User: Which surface does this minibinder cover on ribosomal protein S18 acetylase RimI from Desulfoluna?
The target sequence is MTTHRPIAETDWPRILDIQRECYAQHFRESLEALKSRWAFSPDTCLVAEGPSGIIGYALSHPWRQGHAPALGIPLDEGISPDLLYIHDVAVSKGARGSGAASLLVRALTACAVANGLNRMALTSVQKSAPFWTRHGFTPAAVDDALESYGDDAVYMVSPLPV
The starting binder is SVAEEILSELAGPDYSRIPDGPEELARTLYARAMRRVADSPLSLEERVEAAERVIDIWDRIQEQLARR

Predicted complex (target, then binder):
Amino acid sequence: MTTHRPIAETDWPRILDIQRECYAQHFRESLEALKSRWAFSPDTCLVAEGPSGIIGYALSHPWRQGHAPALGIPLDEGISPDLLYIHDVAVSKGARGSGAASLLVRALTACAVANGLNRMALTSVQKSAPFWTRHGFTPAAVDDALESYGDDAVYMVSPLPV
Amino acid sequence: SVAEEILSELAGPDYSRIPDGPEELARTLYARAMRRVADSPLSLEERVEAAERVIDIWDRIQEQLARR
């Protein structure tokens, strides 16, 4: 019933609505910042669709271990990638418990393998670390400051089976 | 048997190390299947689809192992 597909240009109003549902104001990013992740790596940015339309989204891109891109700032070029960095996975409150978040994480795992990457990484916020731990992520060292992510931020990595 | 055929297909010619238990065997096959997908001459879209099938199989195996 719930499926996933690449993000299309027409999805962005709904994606912004879901961001507003899921994140406190200081974590909310401009359309420009979010779209820069999609433009950087369109093949690894997805929506989850249920019977009534889009219920979730995922933004990810190739990156390197130990580096977390600054929150709210458009991505820049010049990184030699060795992992898939998950910028955002969010599911509408009305679709919580539907399995959409897990579906998106599994789809990102497939994207990472297909792109020849052997790890995934993210920076957990808003006490999301338990969700990511259930998906095989564990805390890891990070070179970049996490100031833009707030005090509760944890850089986390998951190995892929390649 | 069907199981032996699957193991032969996924394991390939490298028999240098056989996992000791069914969970380690399943993990090794999962890793080899994913490497085969990543190295395949398929399109990116086809590789993503294949990787998703491997994940589905892995999830089913994990569920069965948990039941004993």
């Amino acid at each position: 019933m719930t499926t996933h597909r690449p993000i299309a240009e027409t999805d962005w109003p709904r994606i912004l609505d879901i961001q507003r549902e899921c994140y406190a104001q200081h974590f909310r990013e401009s359309l420009e910042a979010l779209k820069s992740r999609w433009a950087f790596s369109p093949d690894t940015c997805l929506v989850a669709e249920g019977p009534s339309g889009i219920i979730g989204y995922a933004l990810s891109h190739p990156w390197r271990q130990g580096h977390a891109p600054a929150l709210g700032i458009p991505l820049d070029e010049g990184i030699s990638p060795d992992l898939l960095y998950i910028h955002d996975v969010a599911v509408s409150k009305g679709a919580r418990g539907s399995g959409a978040a897990s579906l998106l994480v599994r789809a990102l795992t497939a994207c990472a393998v297909a792109n020849g990457l052997n790890r995934m990484a993210l920076t957990s916020v808003q006490k999301s670390a338990p969700f990511w731990t259930r998906h095989g992520f564990t805390p890891a060292a990070v070179d970049d400051a996490l100031e833009s992510y707030g005090d509760d931020a944890v850089y986390m990595v998951s190995p892929l089976p390649v | 048997s069907v199981a032996e055929e699957i193991l032969s297909e996924l394991a390939g010619p490298d028999y240098s190390r056989i996992p000791d238990g069914p969970e380690e065997l399943a993990r090794t096959l999962y890793a080899r299947a994913m490497r085969r997908v990543a190295d395949s001459p398929l399109s990116l879209e086809e590789r993503v689809e294949a990787a998703e099938r491997v994940i589905d199989i892995w999830d089913r195996i994990q569920e069965q192992l948990a039941r004993r």

Expert: It covers the target helix running through Arg106 to Ala114, along with nearby His4 and Asp43 and the tail around Pro161. The binder's second and third helices make the contacts. All structures and binding outcomes here are computed, not measured. Each design is compared with the working design, the best so far.

User: What happens to affinity with phenylalanine in place of the binder's Met34 and isoleucine in place of Val48?

Expert: Predicted affinity falls. Position 34, on the second helix, still meets target Val113 and Pro161, and position 48, on the third, still meets Cys111 and Ala114. The added bulk finds no new partners, though that alone doesn't explain the loss.

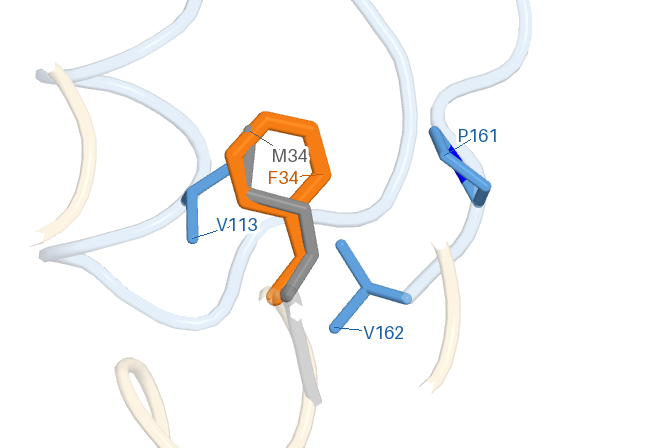
Phenylalanine in place of Met34 near Val113, Pro161 and Val162, with the old side chain gray, the new one orange and target residues blue. In every panel, a dashed line is a polar contact in that particular model; only those that persist from model to model count as bonds in the text.

User: Briefly: arginine in place of Leu44, methionine in place of Ala51 and leucine in place of Glu52?

Expert: They greatly impair predicted binding, leaving no reliable placement. In the working design, Leu44 touches target Asp43 and Ala114, Ala51 sits against Ala110 and Val113, and Glu52 hydrogen-bonds to His4. Methionine may crowd alanine's spot, but no edit is tested alone.

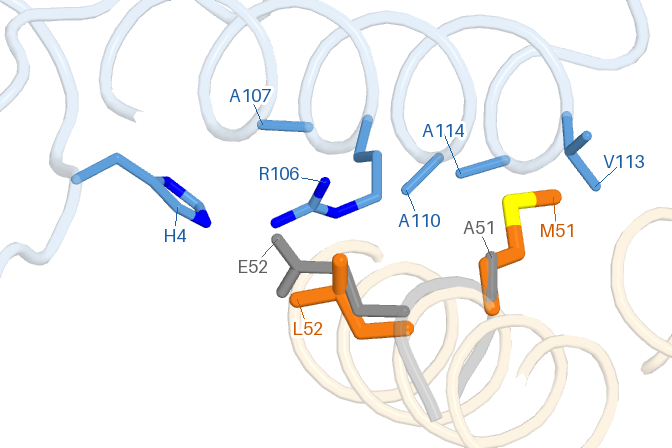
Leucine in place of Glu52 and methionine in place of Ala51, overlaid on the earlier pose near target His4, Ala110 and Val113.

User: Is a design with serine in place of Pro41 and leucine in place of Glu52 going to bind worse?

Expert: Yes, far worse in the prediction, and its position is uncertain. Leucine cannot make glutamate's hydrogen bond to target His4. Pro41 has no stable target contact, but may stiffen the loop between the binding helices. Their effects can't be separated.

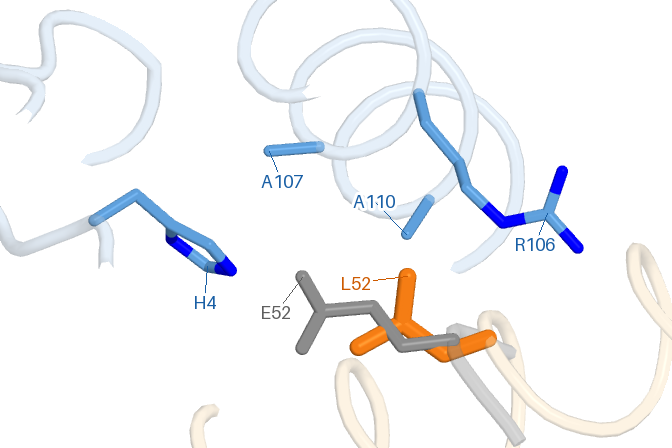
Leucine in place of Glu52 near target His4, Arg106, Ala107 and Ala110.

User: In what direction, if any, would isoleucine in place of Val48 and phenylalanine in place of Glu52 move binding?

Expert: Predicted binding stays about where it is. Isoleucine keeps valine's partners. Phenylalanine gives up the hydrogen bond and the contact with target Ala110, but lies against His4, Leu103, Arg106 and Ala107. That hydrogen bond therefore seems replaceable.

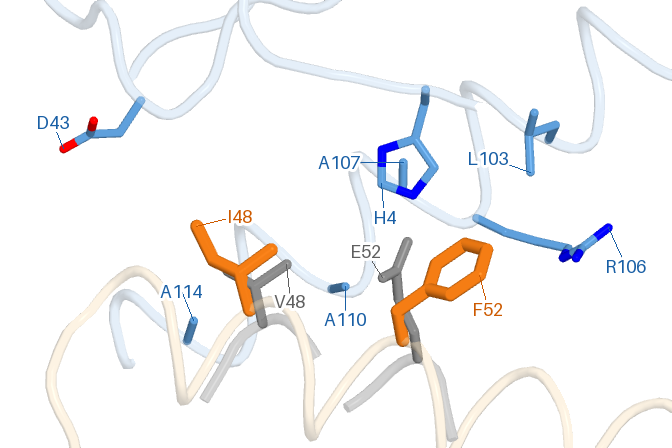
Phenylalanine in place of Glu52 and isoleucine in place of Val48, with target His4, Leu103, Arg106, Ala107 and Ala114.

User: Any binding penalty from leucine in place of Tyr30 and arginine in place of Ala51?

Expert: Yes, a large predicted penalty, with no dependable complex. Tyr30 ordinarily rests against target Pro161, a common pairing of rings. Arginine also brings a long, charged side chain to nonpolar Ala110 and Val113. Either could be costly.

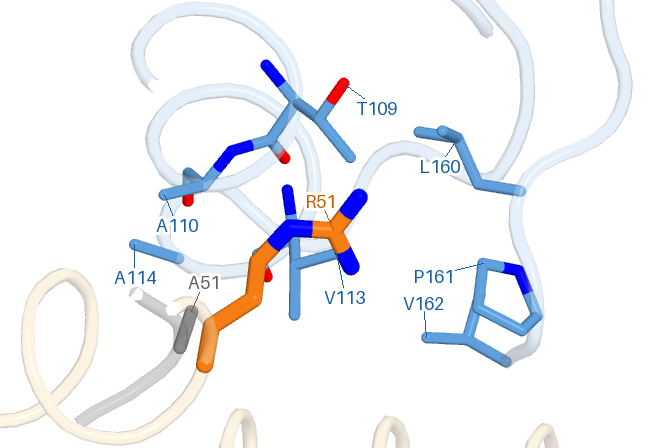
Arginine in place of Ala51, overlaid on the earlier pose near target Ala110, Val113 and Pro161.

User: So if I introduce arginine in place of Tyr30, lysine in place of Arg35 and glutamine in place of Arg47, does binding go down?

Expert: Yes, it is predicted to drop sharply, and the placement becomes doubtful. The edits remove the ring beside target Pro161, the arginine grazing Val162 and the arginine that hydrogen-bonds to Ala114's backbone. Shorter glutamine may not reach that backbone, but the cause could lie with any of them.

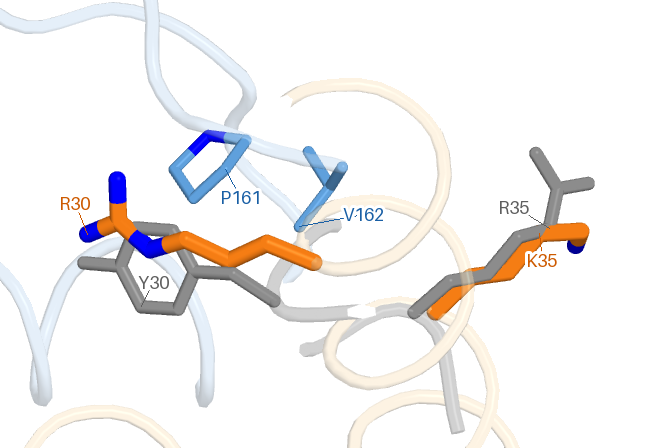
Arginine in place of Tyr30 and lysine in place of Arg35, overlaid on the earlier pose near target Pro161 and Val162.

User: What happens with leucine in place of Val2, tryptophan in place of Tyr15 and alanine in place of Arg17?

Expert: Predicted affinity rises, and this becomes the working design. These positions, in the binder's first helix and the following loop, make no lasting target contact before or after. The contacts don't explain the gain, which might come through the binder's own fold.

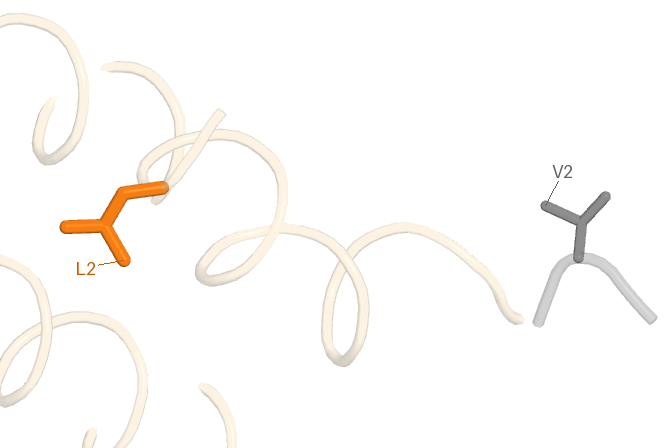
Leucine in place of Val2, with the old binder overlaid on the new pose and no target residue close enough to draw.

User: Briefly: histidine in place of Tyr30 and alanine in place of Glu52?

Expert: They impair predicted binding. Histidine still meets target Pro161, but with a smaller, more polar ring. Alanine loses the bond to His4 and only brushes Ala110. Less surface is probably buried, at one site or both.

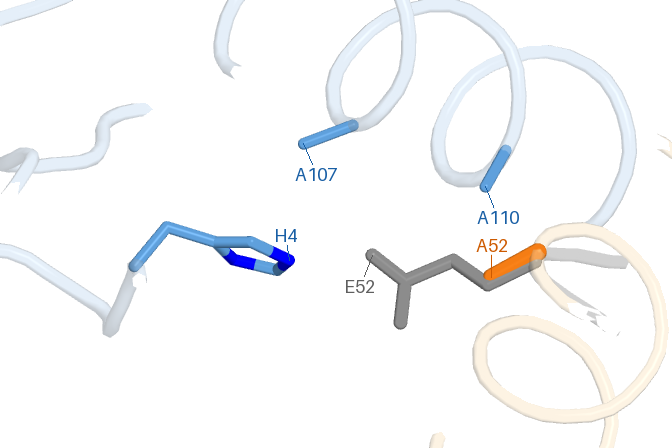
Alanine in place of Glu52 near target His4, Ala107 and Ala110.

User: Is a design with leucine in place of Glu52 and leucine in place of Val54 going to bind worse?

Expert: No, it is predicted to bind better, and both edits join the working design. Leu52 gives up the bond to target His4 and stays against Ala110, a natural partner for a nonpolar side chain. Position 54 has no consistent target contact either way, though leucine generally suits helices better than valine. Leu52 also appears in two much weaker designs, so its value seems to depend on the surrounding sequence.

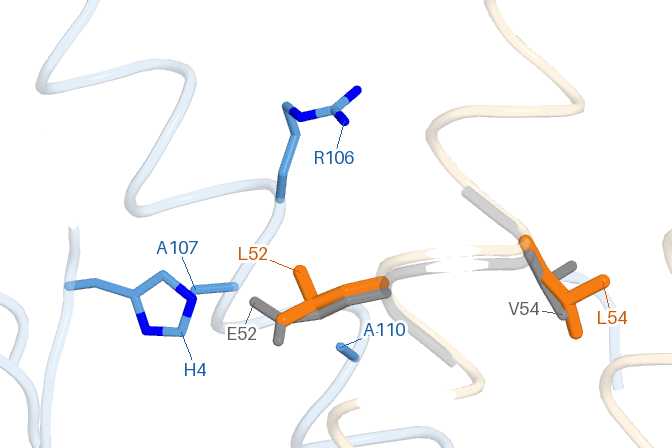
Leucine in place of both Glu52 and Val54, with target His4, Arg106, Ala107 and Ala110.

User: In what direction would tyrosine in place of Arg35 and glutamate in place of Ile55 move binding?

Expert: Steeply downward in the prediction, with no trustworthy arrangement. In the current working design, Arg35 hydrogen-bonds to the backbone of target Val162, and Ile55 covers Arg106, Thr109 and Ala110. Tyrosine may miss that bond, while glutamate puts charge where a hydrophobic side chain fits.

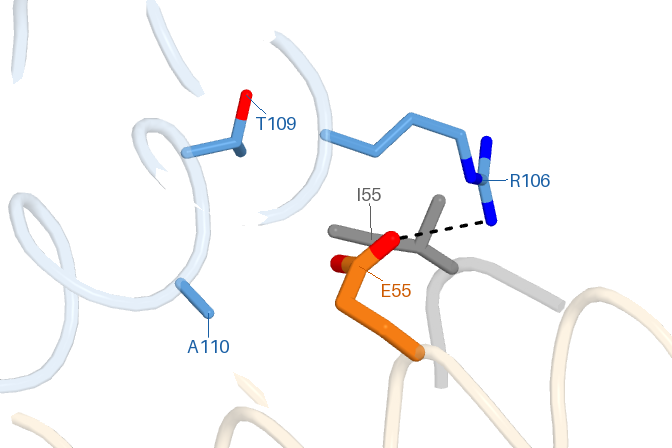
Glutamate in place of Ile55 near target Arg106, Thr109 and Ala110.

User: Any penalty from lysine in place of Leu44 and glutamate in place of Asp59?

Expert: None is predicted, and no bonus either, so neither edit is kept. Lysine trades leucine's packing against target Asp43 and Ala114 for a salt bridge to Asp43 and a hydrogen bond to Asn115. Glu59 preserves aspartate's salt bridge to Arg106. Elsewhere, the binder's Asp56 loses its own bridge to Arg106, and its Ala31 shifts from Pro161 to Val162. The gains and losses may cancel.

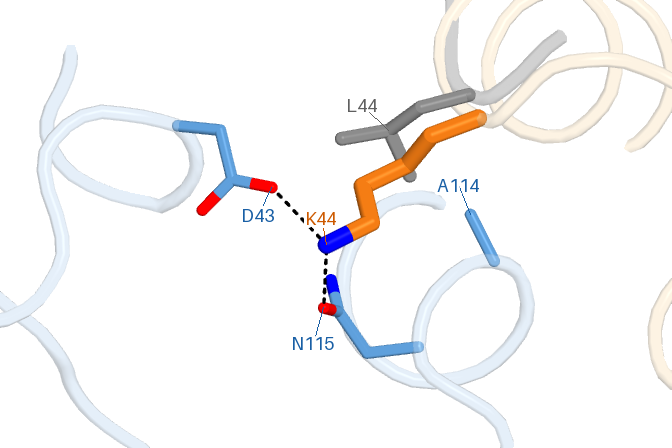
Lysine in place of Leu44 near target Asp43, Ala114 and Asn115.

User: So if I introduce glutamate in place of Arg47 and alanine in place of Val48, does binding go down?

Expert: Yes, predicted binding drops a long way, and the binder has no convincing position. Both original residues touch target Ala114, near the end of its helix, where backbone carbonyls tend to be exposed. Arginine can donate a hydrogen bond there, whereas charged glutamate cannot. Alanine also offers less nonpolar surface than valine.

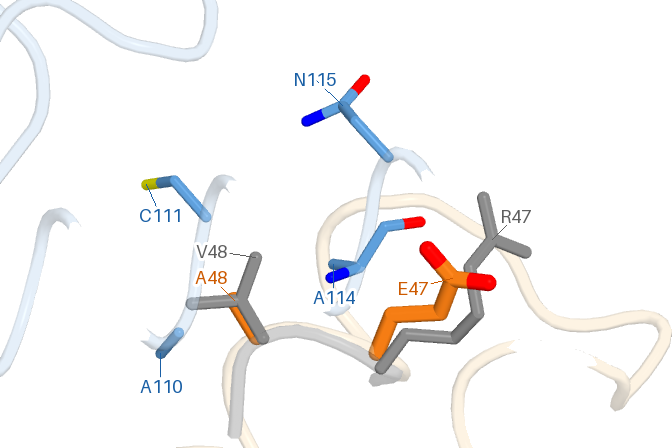
Alanine in place of Val48 and glutamate in place of Arg47, overlaid on the earlier pose near target Cys111, Ala114 and Asn115.

User: What happens with serine in place of Pro41, threonine in place of Ala50 and tyrosine in place of Trp58?

Expert: Predicted affinity falls. None of these positions holds a target contact, before or after. Yet the binder's Asp56 loses its salt bridge to target Arg106, while its Val48 picks up Cys111. That suggests an indirect shift in how the third helix sits.

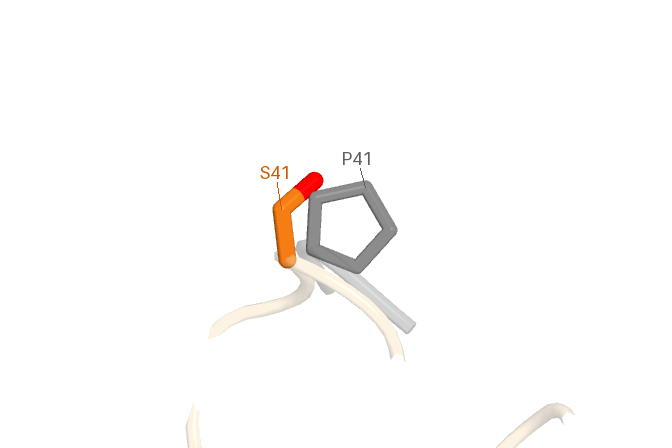
Serine in place of Pro41, with no target residue close enough to draw.

User: Briefly: glutamate in place of Asp20, arginine in place of Glu45 and threonine in place of Ala50?

Expert: They impair predicted binding. Neither the loop position, 20, nor the two third-helix positions engage the target consistently, so contacts offer no explanation. Threonine is a poorer helix former than alanine, and both designs with Thr50 lose ground, but it is never isolated.

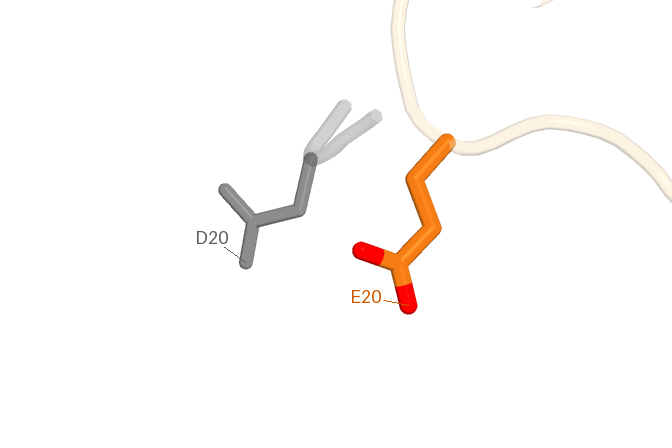
Glutamate in place of Asp20, with the old binder overlaid on the new pose and no target residue close enough to draw.

User: Is a design with isoleucine in place of Ala38 and arginine in place of Asp59 going to bind worse?

Expert: Yes, it is expected to bind far worse, and its docking is unreliable. Ala38, on the second helix, sits against target Val113, where isoleucine may not fit. Arg59 replaces a salt-bridge partner of Arg106 with a like charge, which could repel it.

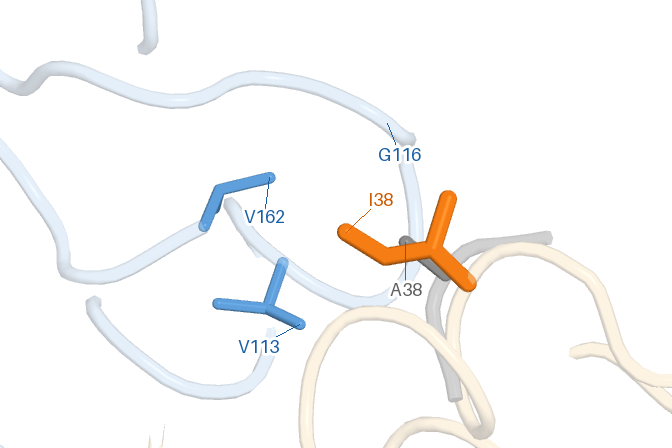
Isoleucine in place of Ala38 near target Val113, Gly116 and Val162.

User: In what direction would methionine in place of Ala31, tryptophan in place of Arg47 and serine in place of Leu52 move binding?

Expert: Far downward in the prediction, with no settled binding mode. Methionine adds bulk beside target Pro161, tryptophan removes the arginine bonded to Ala114's backbone, and small, polar serine replaces the leucine against Ala110. Each is a plausible contributor.

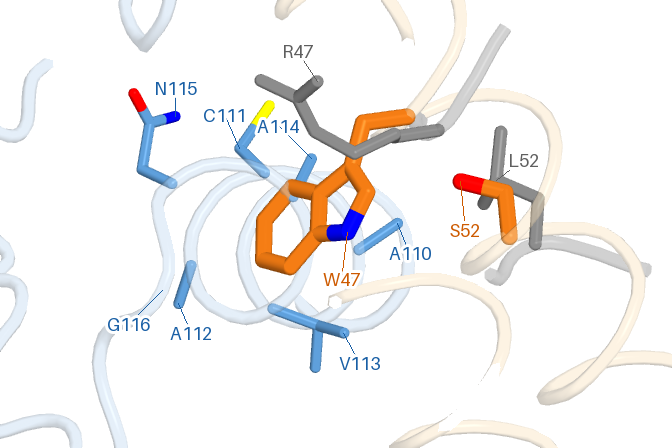
Tryptophan in place of Arg47 and serine in place of Leu52, overlaid on the earlier pose near target Ala110, Val113 and Ala114.

User: Any penalty from aspartate in place of Ile55 and arginine in place of Asp56?

Expert: Yes, a large predicted penalty. Asp55 forms a salt bridge to target Arg106, but isoleucine's packing against Arg106, Thr109 and Ala110 is gone. Arg56 loses aspartate's bridge and finds no regular partner. The new bridge apparently cannot make up for those losses.

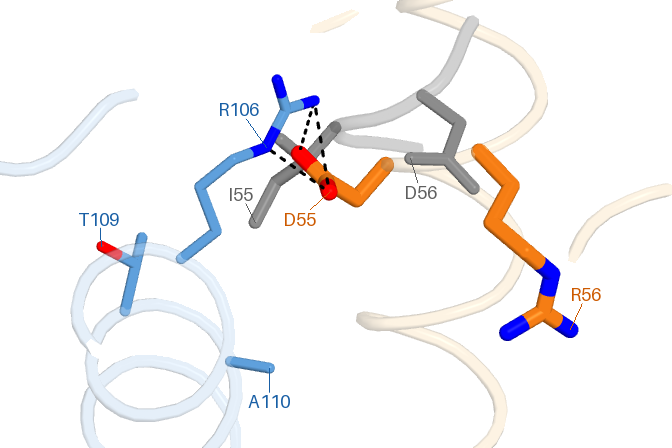
Aspartate in place of Ile55 and arginine in place of Asp56, near target Arg106, Thr109 and Ala110.

User: Which design is best overall?

Expert: The one with leucine in place of Val2, Glu52 and Val54, tryptophan in place of Tyr15 and alanine in place of Arg17. It is predicted to bind far better than the start, with a confidently modelled interface, although only Leu52 among those edits steadily touches the target.
Its sequence is SLAEEILSELAGPDWSAIPDGPEELARTLYARAMRRVADSPLSLEERVEAALRLIDIWDRIQEQLARR

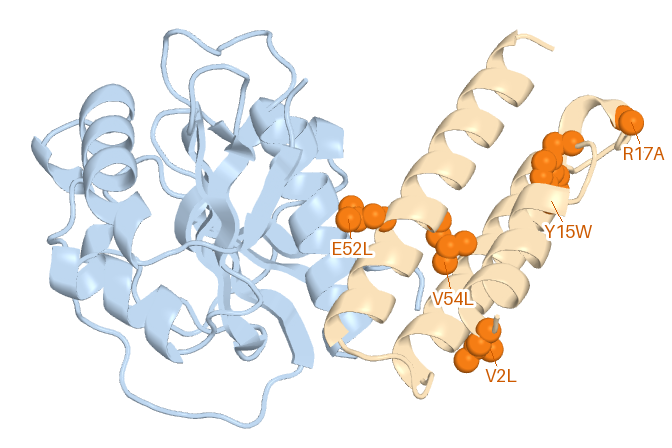
The whole final complex, with the target pale blue, the binder pale orange and side chains that differ from the start as orange spheres.

User: What does this target want from a binder?

Expert: The predictions favor a close, nonpolar fit along the target's Ala110, Val113 and Ala114. On the binder, that means small alanines at 38 and 51, valine at 48, and hydrophobic Leu52 and Ile55. At the target's Pro161, they favor the binder's Tyr30, Ala31 and Met34.

Around that core, they favor Arg47 and Arg35 for hydrogen bonds to the backbones of target Ala114 and Val162, and acidic residues at 56 and 59 facing Arg106. Position 44 appears to accept leucine or lysine, and the hydrogen bond to target His4 looks dispensable.

They disfavor larger side chains in place of the interface alanines, acids at 55, positive charges at 56 or 59, and losing either backbone-bonding arginine. Edits away from the interface can move predicted binding either way. Because every design combines edits, these preferences for individual positions remain inferences.